# Editing a minibinder against phosphoheptose isomerase

The target is phosphoheptose isomerase from unclassified Candidatus Saccharibacteria.

Target sequence: MSEFSQRMDQLKSTEERNKEVLMKEIIESAEASGYTVADVDVNRPWGGFVRFDYADGDRFVEEFFPGVDPVQARLGNPQAELSPKILLVTPEQRLSWQVHSRRAERWVFLNDGGYYKSTDPDNPGELVLAKAGDVVQFEAGECHRLVGAPNNVTLVAEIWQHTDPEHPSDEDDIVRLQDDYKR

Starting binder: NSKEYDEFVKKLLKKLKDMGKLTEEEYKEFLKIWKDLKEAFGPENAYKAFQIILDLIAKHLKQ

Backbone model:
């Protein structure tokens, strides 16, 4: 068991916590485990994220997605970055109902949360309740939405899987179809 | 699957218009762009046309 995933397991066992404190603990746990933090955003209306350096991608996959070959995680392009990150969603908040053109995504829930997944932009379907260890895959062109649990801060480990080697995905590769924050 | 992509794009554009993210004129323009992309790529390359239109929509909405 890796040091970072073990430390994250300890965090997810705590009661609902202040977003800023929890973000600091996530950063400290990652750095203590030898990860390099590349970006932090605490100002998302639904929560925030900590993104790690591209060089930590293999380690991140091995720790959070055991059994997945890191090259396969990159869709066969060994030079692709994975944008490895921990997403934090505060209770009852949710990300937009969204779709990407140039990436797939793989998530593992580190504690209770939920998601929508559909190929119908008009119909998210039913909320899927998720628990620690649940993995979900979204392909480019599949609509999805991460949902925070009602009683805890939801933590998800995420990788991006770029589908076009000549034009990697980025934060602007998004169409939002519903957004509680009117973005 | 060419038919599935077509249904997705038409629904997406309609939803964006209904949300006020596209004007009626922009909606019609994107429908025309989609029609032209489908014709240019054909059913065998429908996935490429699909990815291009999603990217164009995303870039437009970024502004």
């Amino acid at each position: 068991m890796s040091e970072f995933s073990q430390r994250m397991d300890q965090l997810k066992s705590t009661e609902e916590r202040n977003k800023e404190v929890l973000m600091k603990e996530i950063i400290e746990s990652a750095e203590a485990s030898g990860y390099t933090v590349a970006d932090v955003d605490v100002n998302r209306p639904w929560g925030g994220f900590v993104r790690f350096d591209y060089a930590d991608g293999d380690r991140f996959v091995e720790e959070f997605f055991p059994g997945v070959d890191p090259v396969q995680a990159r869709l066969g392009n060994p030079q692709a970055e994975l944008s490895p990150k921990i997403l934090l969603v505060t209770p009852e908040q949710r990300l937009s109902w969204q779709v990407h053109s140039r990436r797939a995504e793989r998530w593992v829930f580190l504690n209770d949360g939920g998601y929508y997944k559909s190929t119908d932009p008009d119909n998210p379907g039913e909320l899927v309740l998720a628990k620690a260890g649940d993995v979900v895959q979204f392909e480019a062109g599949e609509c999805h939405r991460l949902v925070g649990a009602p009683n805890n801060v939801t933590l998800v480990a995420e990788i991006w899987q770029h589908t076009d080697p000549e034009h990697p995905s980025d934060e602007d590769d998004i169409v939002r179809l519903q957004d509680d924050y009117k973005r | 699957n060419s038919k599935e992509y077509d249904e997705f794009v038409k629904k997406l554009l309609k939803k964006l218009k209904d949300m006020g993210k596209l004007t009626e004129e922009e909606y019609k323009e994107f429908l025309k762009i989609w029609k032209d992309l489908k014709e240019a790529f054909g059913p065998e390359n429908a996935y490429k046309a699909f990815q291009i239109i999603l990217d164009l929509i995303a870039k437009h909405l970024k502004q």

Every structure and outcome here comes from a model's predictions, not from experiment.

## Leucine 12 to isoleucine, glutamine 51 to leucine, lysine 62 to alanine

Q: In the binder, Leu12 (helix 1) rests against target Leu177. On helix 3, Gln51 grazes target Ser101 and Thr163, and Lys62 salt-bridges target Asp172. Is this mutant a gain or a loss?

A: Seemingly a large loss, with no reliable pose predicted. No single edit can be blamed. The starting binder remains the parent sequence, the best design so far.

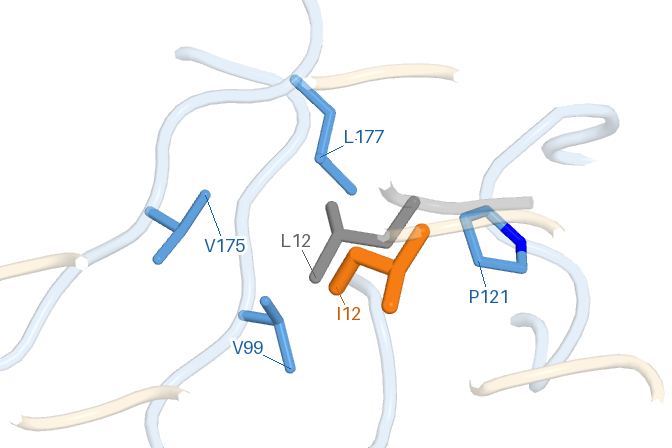
Leucine 12 to isoleucine near target Pro121 and Leu177, with old side chains gray, new ones orange and target residues blue. Dashes in these pictures mark polar contacts in a single prediction; the text goes by what most predictions agree on, which may be fewer bonds.

## Leucine 12 to isoleucine

Q: Could this edit alone, at the contact with target Leu177, boost binding?

A: No, predicted binding drops sharply, and the pose is uncertain. Isoleucine branches nearer the backbone and may fit poorly among the present neighbors.

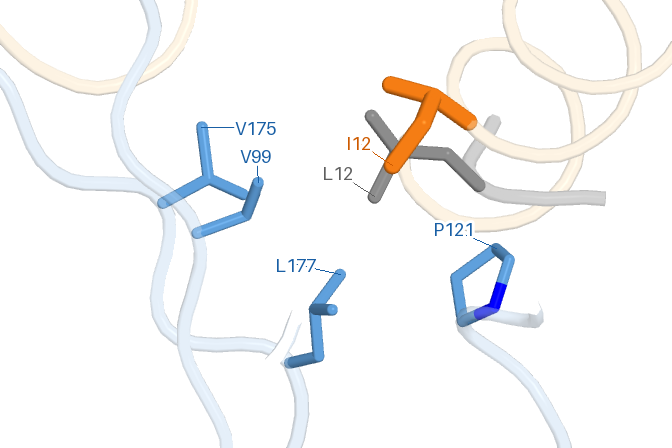
Leucine 12 to isoleucine near target Val99, Pro121 and Leu177.

## Lysine 11 to aspartate, leucine 16 to glutamate, aspartate 55 to glutamate

Q: Lys11 pairs with target Asp120, Leu16 touches target Val175, and Asp55 pairs with target Arg102. What follows for binding?

A: Greatly reduced predicted binding, without a dependable pose. Possibly Asp11 repels target Asp120, or Glu16 spoils a nonpolar contact.

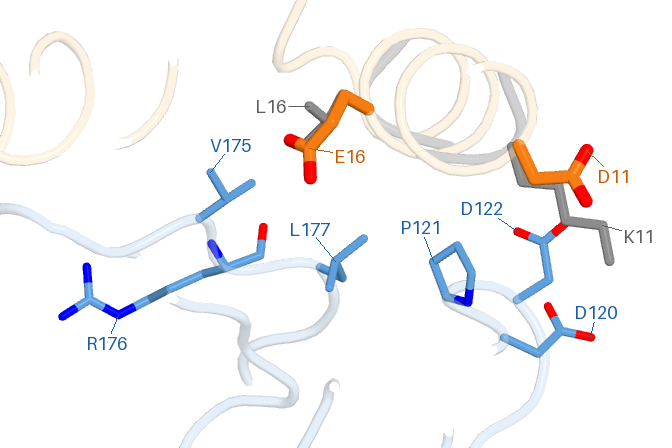
Lysine 11 to aspartate and leucine 16 to glutamate, overlaid on the earlier pose near target Asp120 and Val175.

## Lysine 11 to arginine, leucine 16 to methionine, phenylalanine 50 to leucine

Q: The old residues meet target Asp120, Val175 and Gly141, respectively. Does this mutant sacrifice binding strength?

A: Yes, much predicted strength is lost. Arg11 keeps the salt bridge but leaves target Asp122, Met16 adds target Leu177, and Leu50 loses contact. The missing ring may matter, though that edit is not isolated.

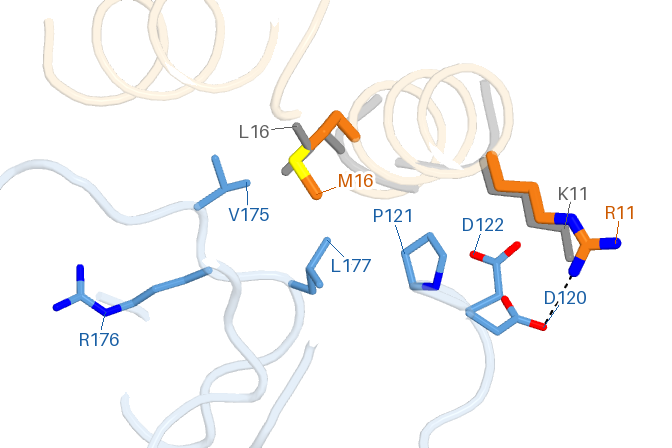
Lysine 11 to arginine and leucine 16 to methionine near target Asp120, Val175 and Leu177.

## Leucine 12 to isoleucine, lysine 15 to arginine, methionine 19 to glutamine

Q: All three old residues lie along helix 1 against target Leu177. How does predicted affinity change?

A: It rises, and this becomes the parent sequence. Ile12 touches target Pro121 and Leu177, Arg15 salt-bridges target Asp122, and both Arg15 and Gln19 hydrogen-bond to the target's Leu177 backbone. These polar links to a strand may explain why Ile12 is tolerated here.

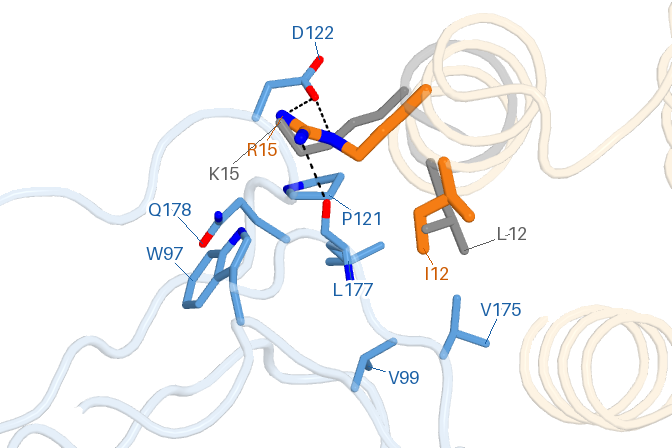
Lysine 15 to arginine and leucine 12 to isoleucine near target Pro121, Asp122 and Leu177.

## Phenylalanine 8 to alanine, isoleucine 12 to threonine, glutamine 51 to histidine

Q: Phe8 (helix 1) covers target Val99, Thr119, Pro121 and Cys143, Ile12 meets target Leu177, and Gln51 brushes target Ser101. Are these edits beneficial?

A: No, they are predicted to be highly detrimental, leaving no trustworthy pose. Ala8 and Thr12 probably offer too little nonpolar surface.

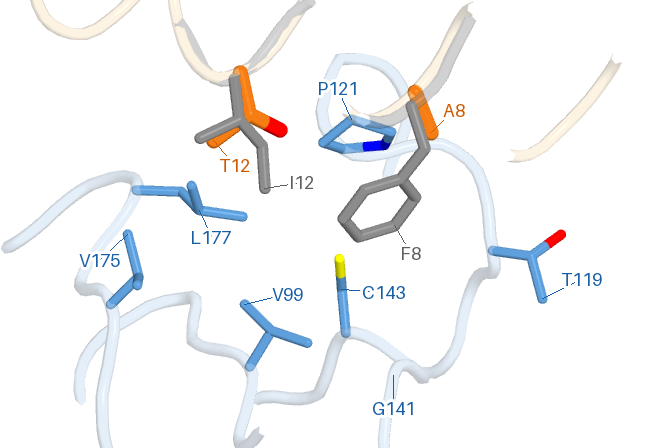
Phenylalanine 8 to alanine and isoleucine 12 to threonine, overlaid on the earlier pose near target Thr119, Pro121 and Leu177.

## Leucine 16 to valine

Q: Leu16, on helix 1, leans on target Val175. Gain or loss?

A: Seemingly a large loss, with no settled pose predicted. Valine is shorter and less suited to helices, so it may not hold this contact.

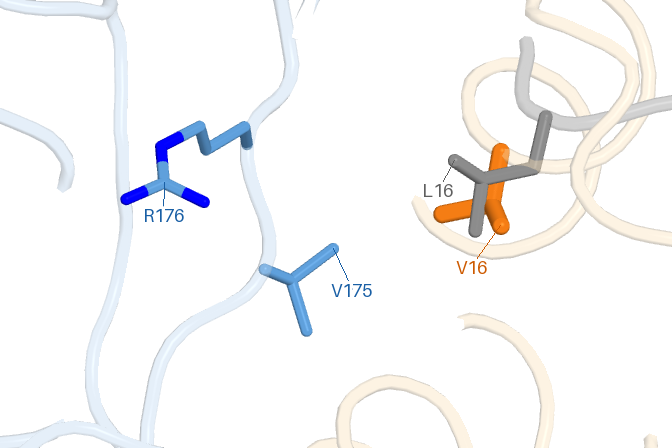
Leucine 16 to valine, overlaid on the earlier pose near target Val175.

## Lysine 11 to isoleucine, arginine 15 to tyrosine, lysine 62 to serine

Q: The old residues salt-bridge target Asp120, Asp122 and Asp172, respectively. Could this mutant boost binding?

A: No, predicted binding falls steeply, and no clear pose emerges. Removing the positive charges facing the target's acidic Asp120–Asp122 loop is a plausible cause.

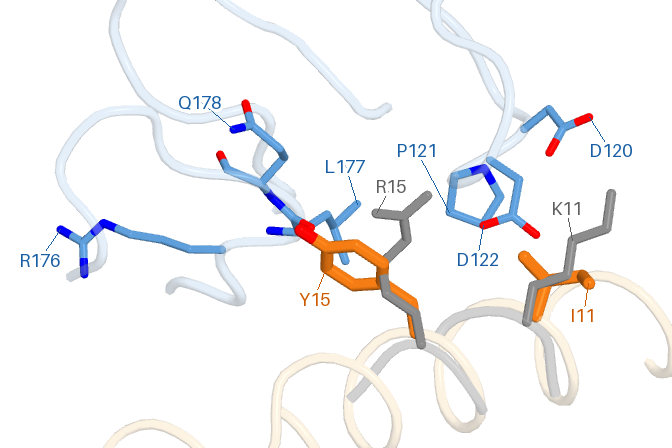
Lysine 11 to isoleucine and arginine 15 to tyrosine, overlaid on the earlier pose near target Asp120 and Asp122.

## Lysine 21 to methionine, alanine 58 to lysine, lysine 59 to arginine

Q: Lys21, in a loop, hydrogen-bonds to the target's Arg183 backbone. On helix 3, Ala58 skims target Asp172, Ile174 and Val175, and Lys59 skims target His167. What is the consequence for binding?

A: Much weaker predicted binding, with the pose in doubt. Methionine's side chain cannot donate that hydrogen bond, and Lys58 may crowd the target.

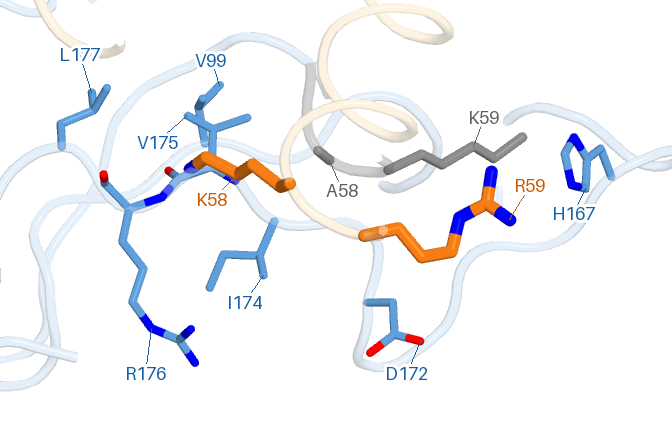
Alanine 58 to lysine and lysine 59 to arginine, overlaid on the earlier pose near target His167, Asp172 and Val175.

## Phenylalanine 8 to leucine

Q: Phe8 spans target Val99, Thr119, Pro121 and Cys143. Does this edit cost binding strength?

A: Yes, the predicted cost is large, and no convincing pose remains. This patch appears to need the ring's breadth as well as its nonpolar character.

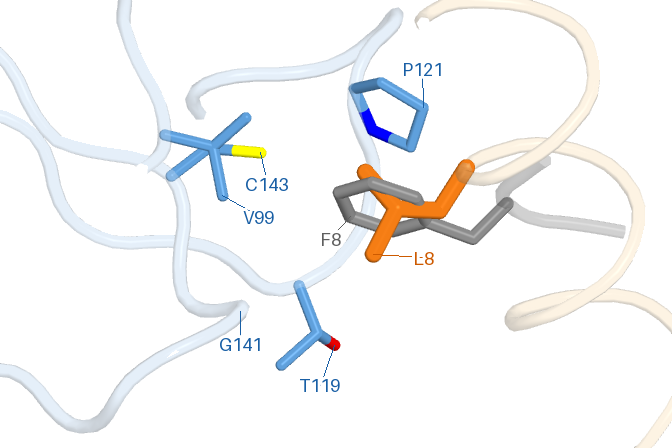
Phenylalanine 8 to leucine near target Thr119, Pro121 and Cys143.

## Lysine 62 to alanine

Q: Lys62, near the binder's end, salt-bridges target Asp172. How does predicted affinity respond?

A: It rises, giving a new parent sequence. Ala62 still touches target Asp172, without the salt bridge. The contacts do not explain the gain, though alanine may stabilize the helix.

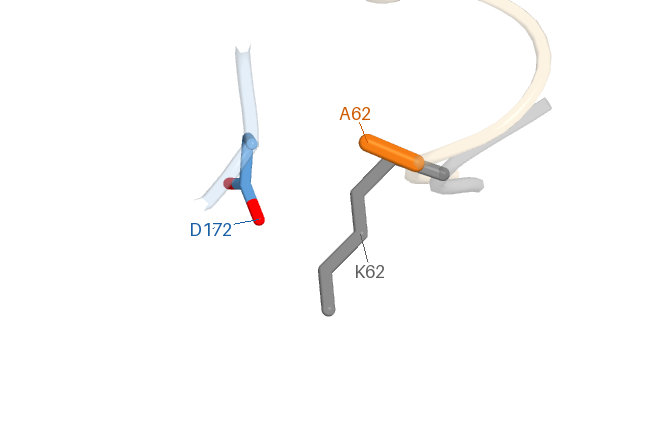
Lysine 62 to alanine beside target Asp172.

## Tryptophan 34 to tyrosine

Q: Trp34, on helix 2, has no lasting contact with the target. Is this edit beneficial?

A: No, it is predicted to be very harmful. Tyr34 also stays clear of the target, so contacts offer no explanation. Tryptophan may support the binder's fold.

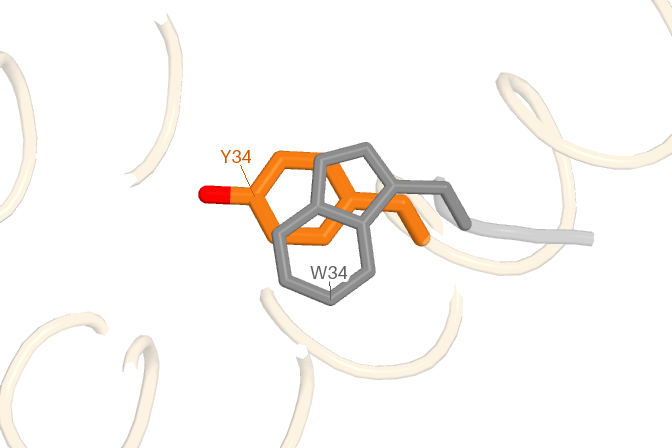
Tryptophan 34 to tyrosine, with no target residue close enough to draw.

## Phenylalanine 8 to proline, aspartate 55 to leucine, isoleucine 57 to valine

Q: Phe8 covers target Pro121, while on helix 3 Asp55 pairs with target Arg102 and Ile57 touches target Val175. Is this a gain or a loss?

A: Seemingly a heavy loss, with no credible pose predicted. Proline may disrupt helix 1, and leucine cannot form the salt bridge.

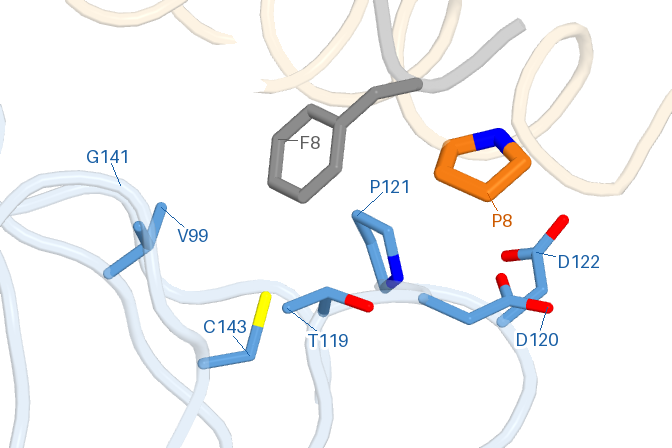
Phenylalanine 8 to proline near target Thr119, Pro121 and Cys143.

## Lysine 3 to alanine, phenylalanine 50 to tyrosine, glutamine 51 to leucine

Q: Lys3 (helix 1) makes no regular target contact, Phe50 (helix 3) rests on target Gly141, and Gln51 grazes target Ser101. Could this mutant boost binding?

A: Yes, predicted binding improves, and it becomes the parent sequence. Tyr50 adds a hydrogen bond to the target's Gly141 backbone, Leu51 meets target Ala140, and binder Tyr47 bonds to that alanine's backbone. Ala3 stays uninvolved. A better grip on this target segment may outweigh lost contacts with target Cys143 and Ser101, though no edit is isolated.

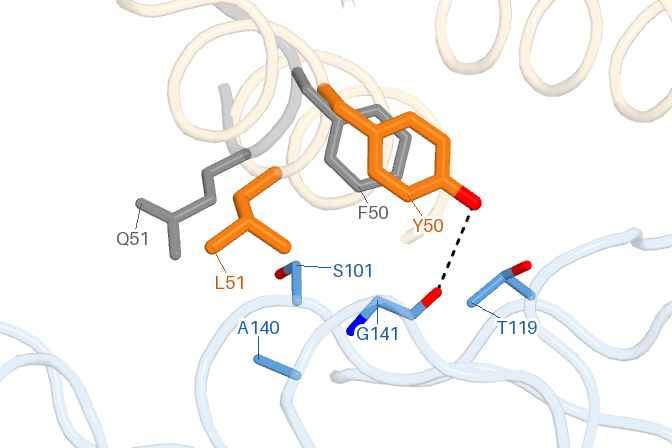
Glutamine 51 to leucine and phenylalanine 50 to tyrosine near target Ala140 and Gly141.

## Leucine 51 to histidine

Q: Leu51 sits against target Ala140. What does this edit mean for binding?

A: Reduced predicted binding. His51 keeps that contact and hydrogen-bonds to target Ser101, but binder Tyr47 and Asp55 lose their bonds to target Ala140 and Ser101, respectively. The new bonding may not repay what it displaces.

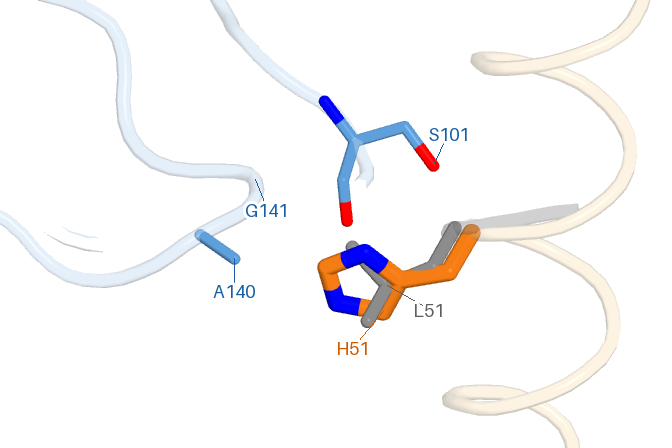
Leucine 51 to histidine near target Ser101 and Ala140.

## Phenylalanine 41 to valine

Q: Phe41, on helix 2, does not consistently touch the target. Is binding strength sacrificed?

A: No, predicted strength is about the same. Val41 is also off the interface, and the ring seems dispensable. The parent sequence is kept.

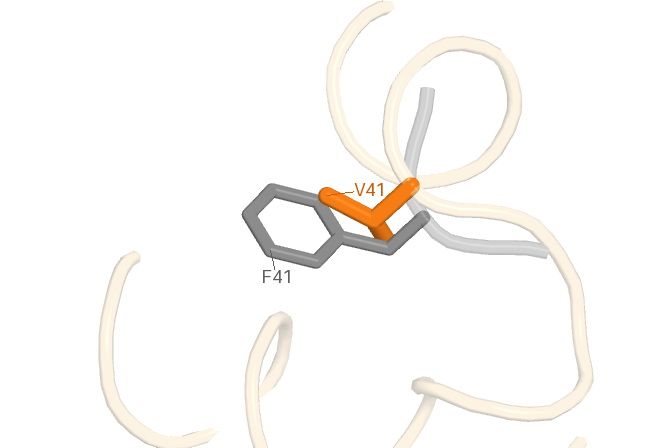
Phenylalanine 41 to valine, with no target residue close enough to draw.

## Arginine 15 to methionine, glutamine 19 to isoleucine, leucine 51 to serine

Q: Arg15 pairs with target Asp122, Arg15 and Gln19 bond to the target's Leu177 backbone, and Leu51 touches target Ala140. What happens to predicted affinity?

A: It falls sharply. The pose shifts, none of the new residues holds contact, and binder Tyr47 and Tyr50 lose their hydrogen bonds. The removed side chains probably helped anchor the binder.

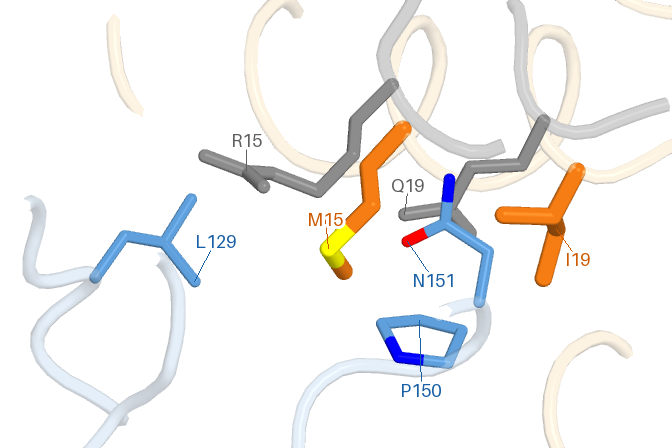
Arginine 15 to methionine and glutamine 19 to isoleucine, with the old binder overlaid on the new pose near target Leu129, Pro150 and Asn151.

## What the target wants from a binder

The best design carries Ala3, Ile12, Arg15, Gln19, Tyr50, Leu51 and Ala62. It is predicted to bind far better than the start, with a confidently modelled interface.

Final binder: NSAEYDEFVKKILKRLKDQGKLTEEEYKEFLKIWKDLKEAFGPENAYKAYLIILDLIAKHLAQ

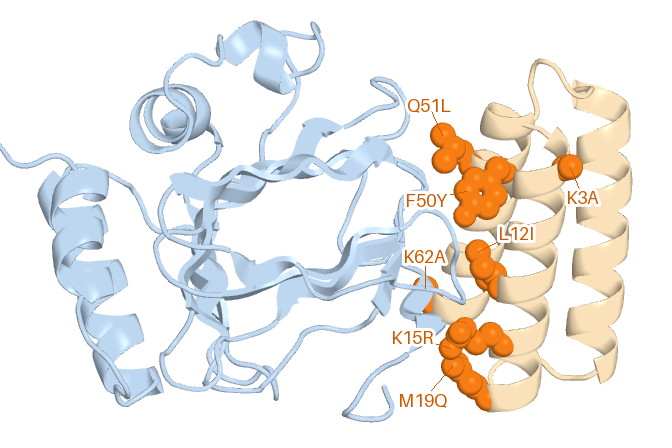
The final complex, with the target pale blue, the binder pale orange and changed side chains as orange spheres.

On helix 1, the predictions favor aromatic Phe8 against target Thr119 and Pro121, nonpolar Ile12 and Leu16 against target Leu177 and Val175, and positive Lys11 and Arg15 facing target Asp120 and Asp122. Ile12 is favored only alongside Arg15 and Gln19, which hydrogen-bond to the target's Leu177 backbone. Binder Lys21 reaches the target's Arg183 backbone.

On helix 3, they favor Tyr47 and Tyr50 bonding to the backbone of target Ala140 and Gly141, nonpolar Leu51, Leu54 and Ile57 against target Ala140, Val99 and Val175, acidic Asp55 facing target Arg102, and small Ala62 beside target Asp172.

They disfavor shrinking the binder's Phe8, Leu16 or Trp34, placing histidine at 51 and, on evidence from combined edits only, removing the charges and hydrogen-bond donors along helix 1.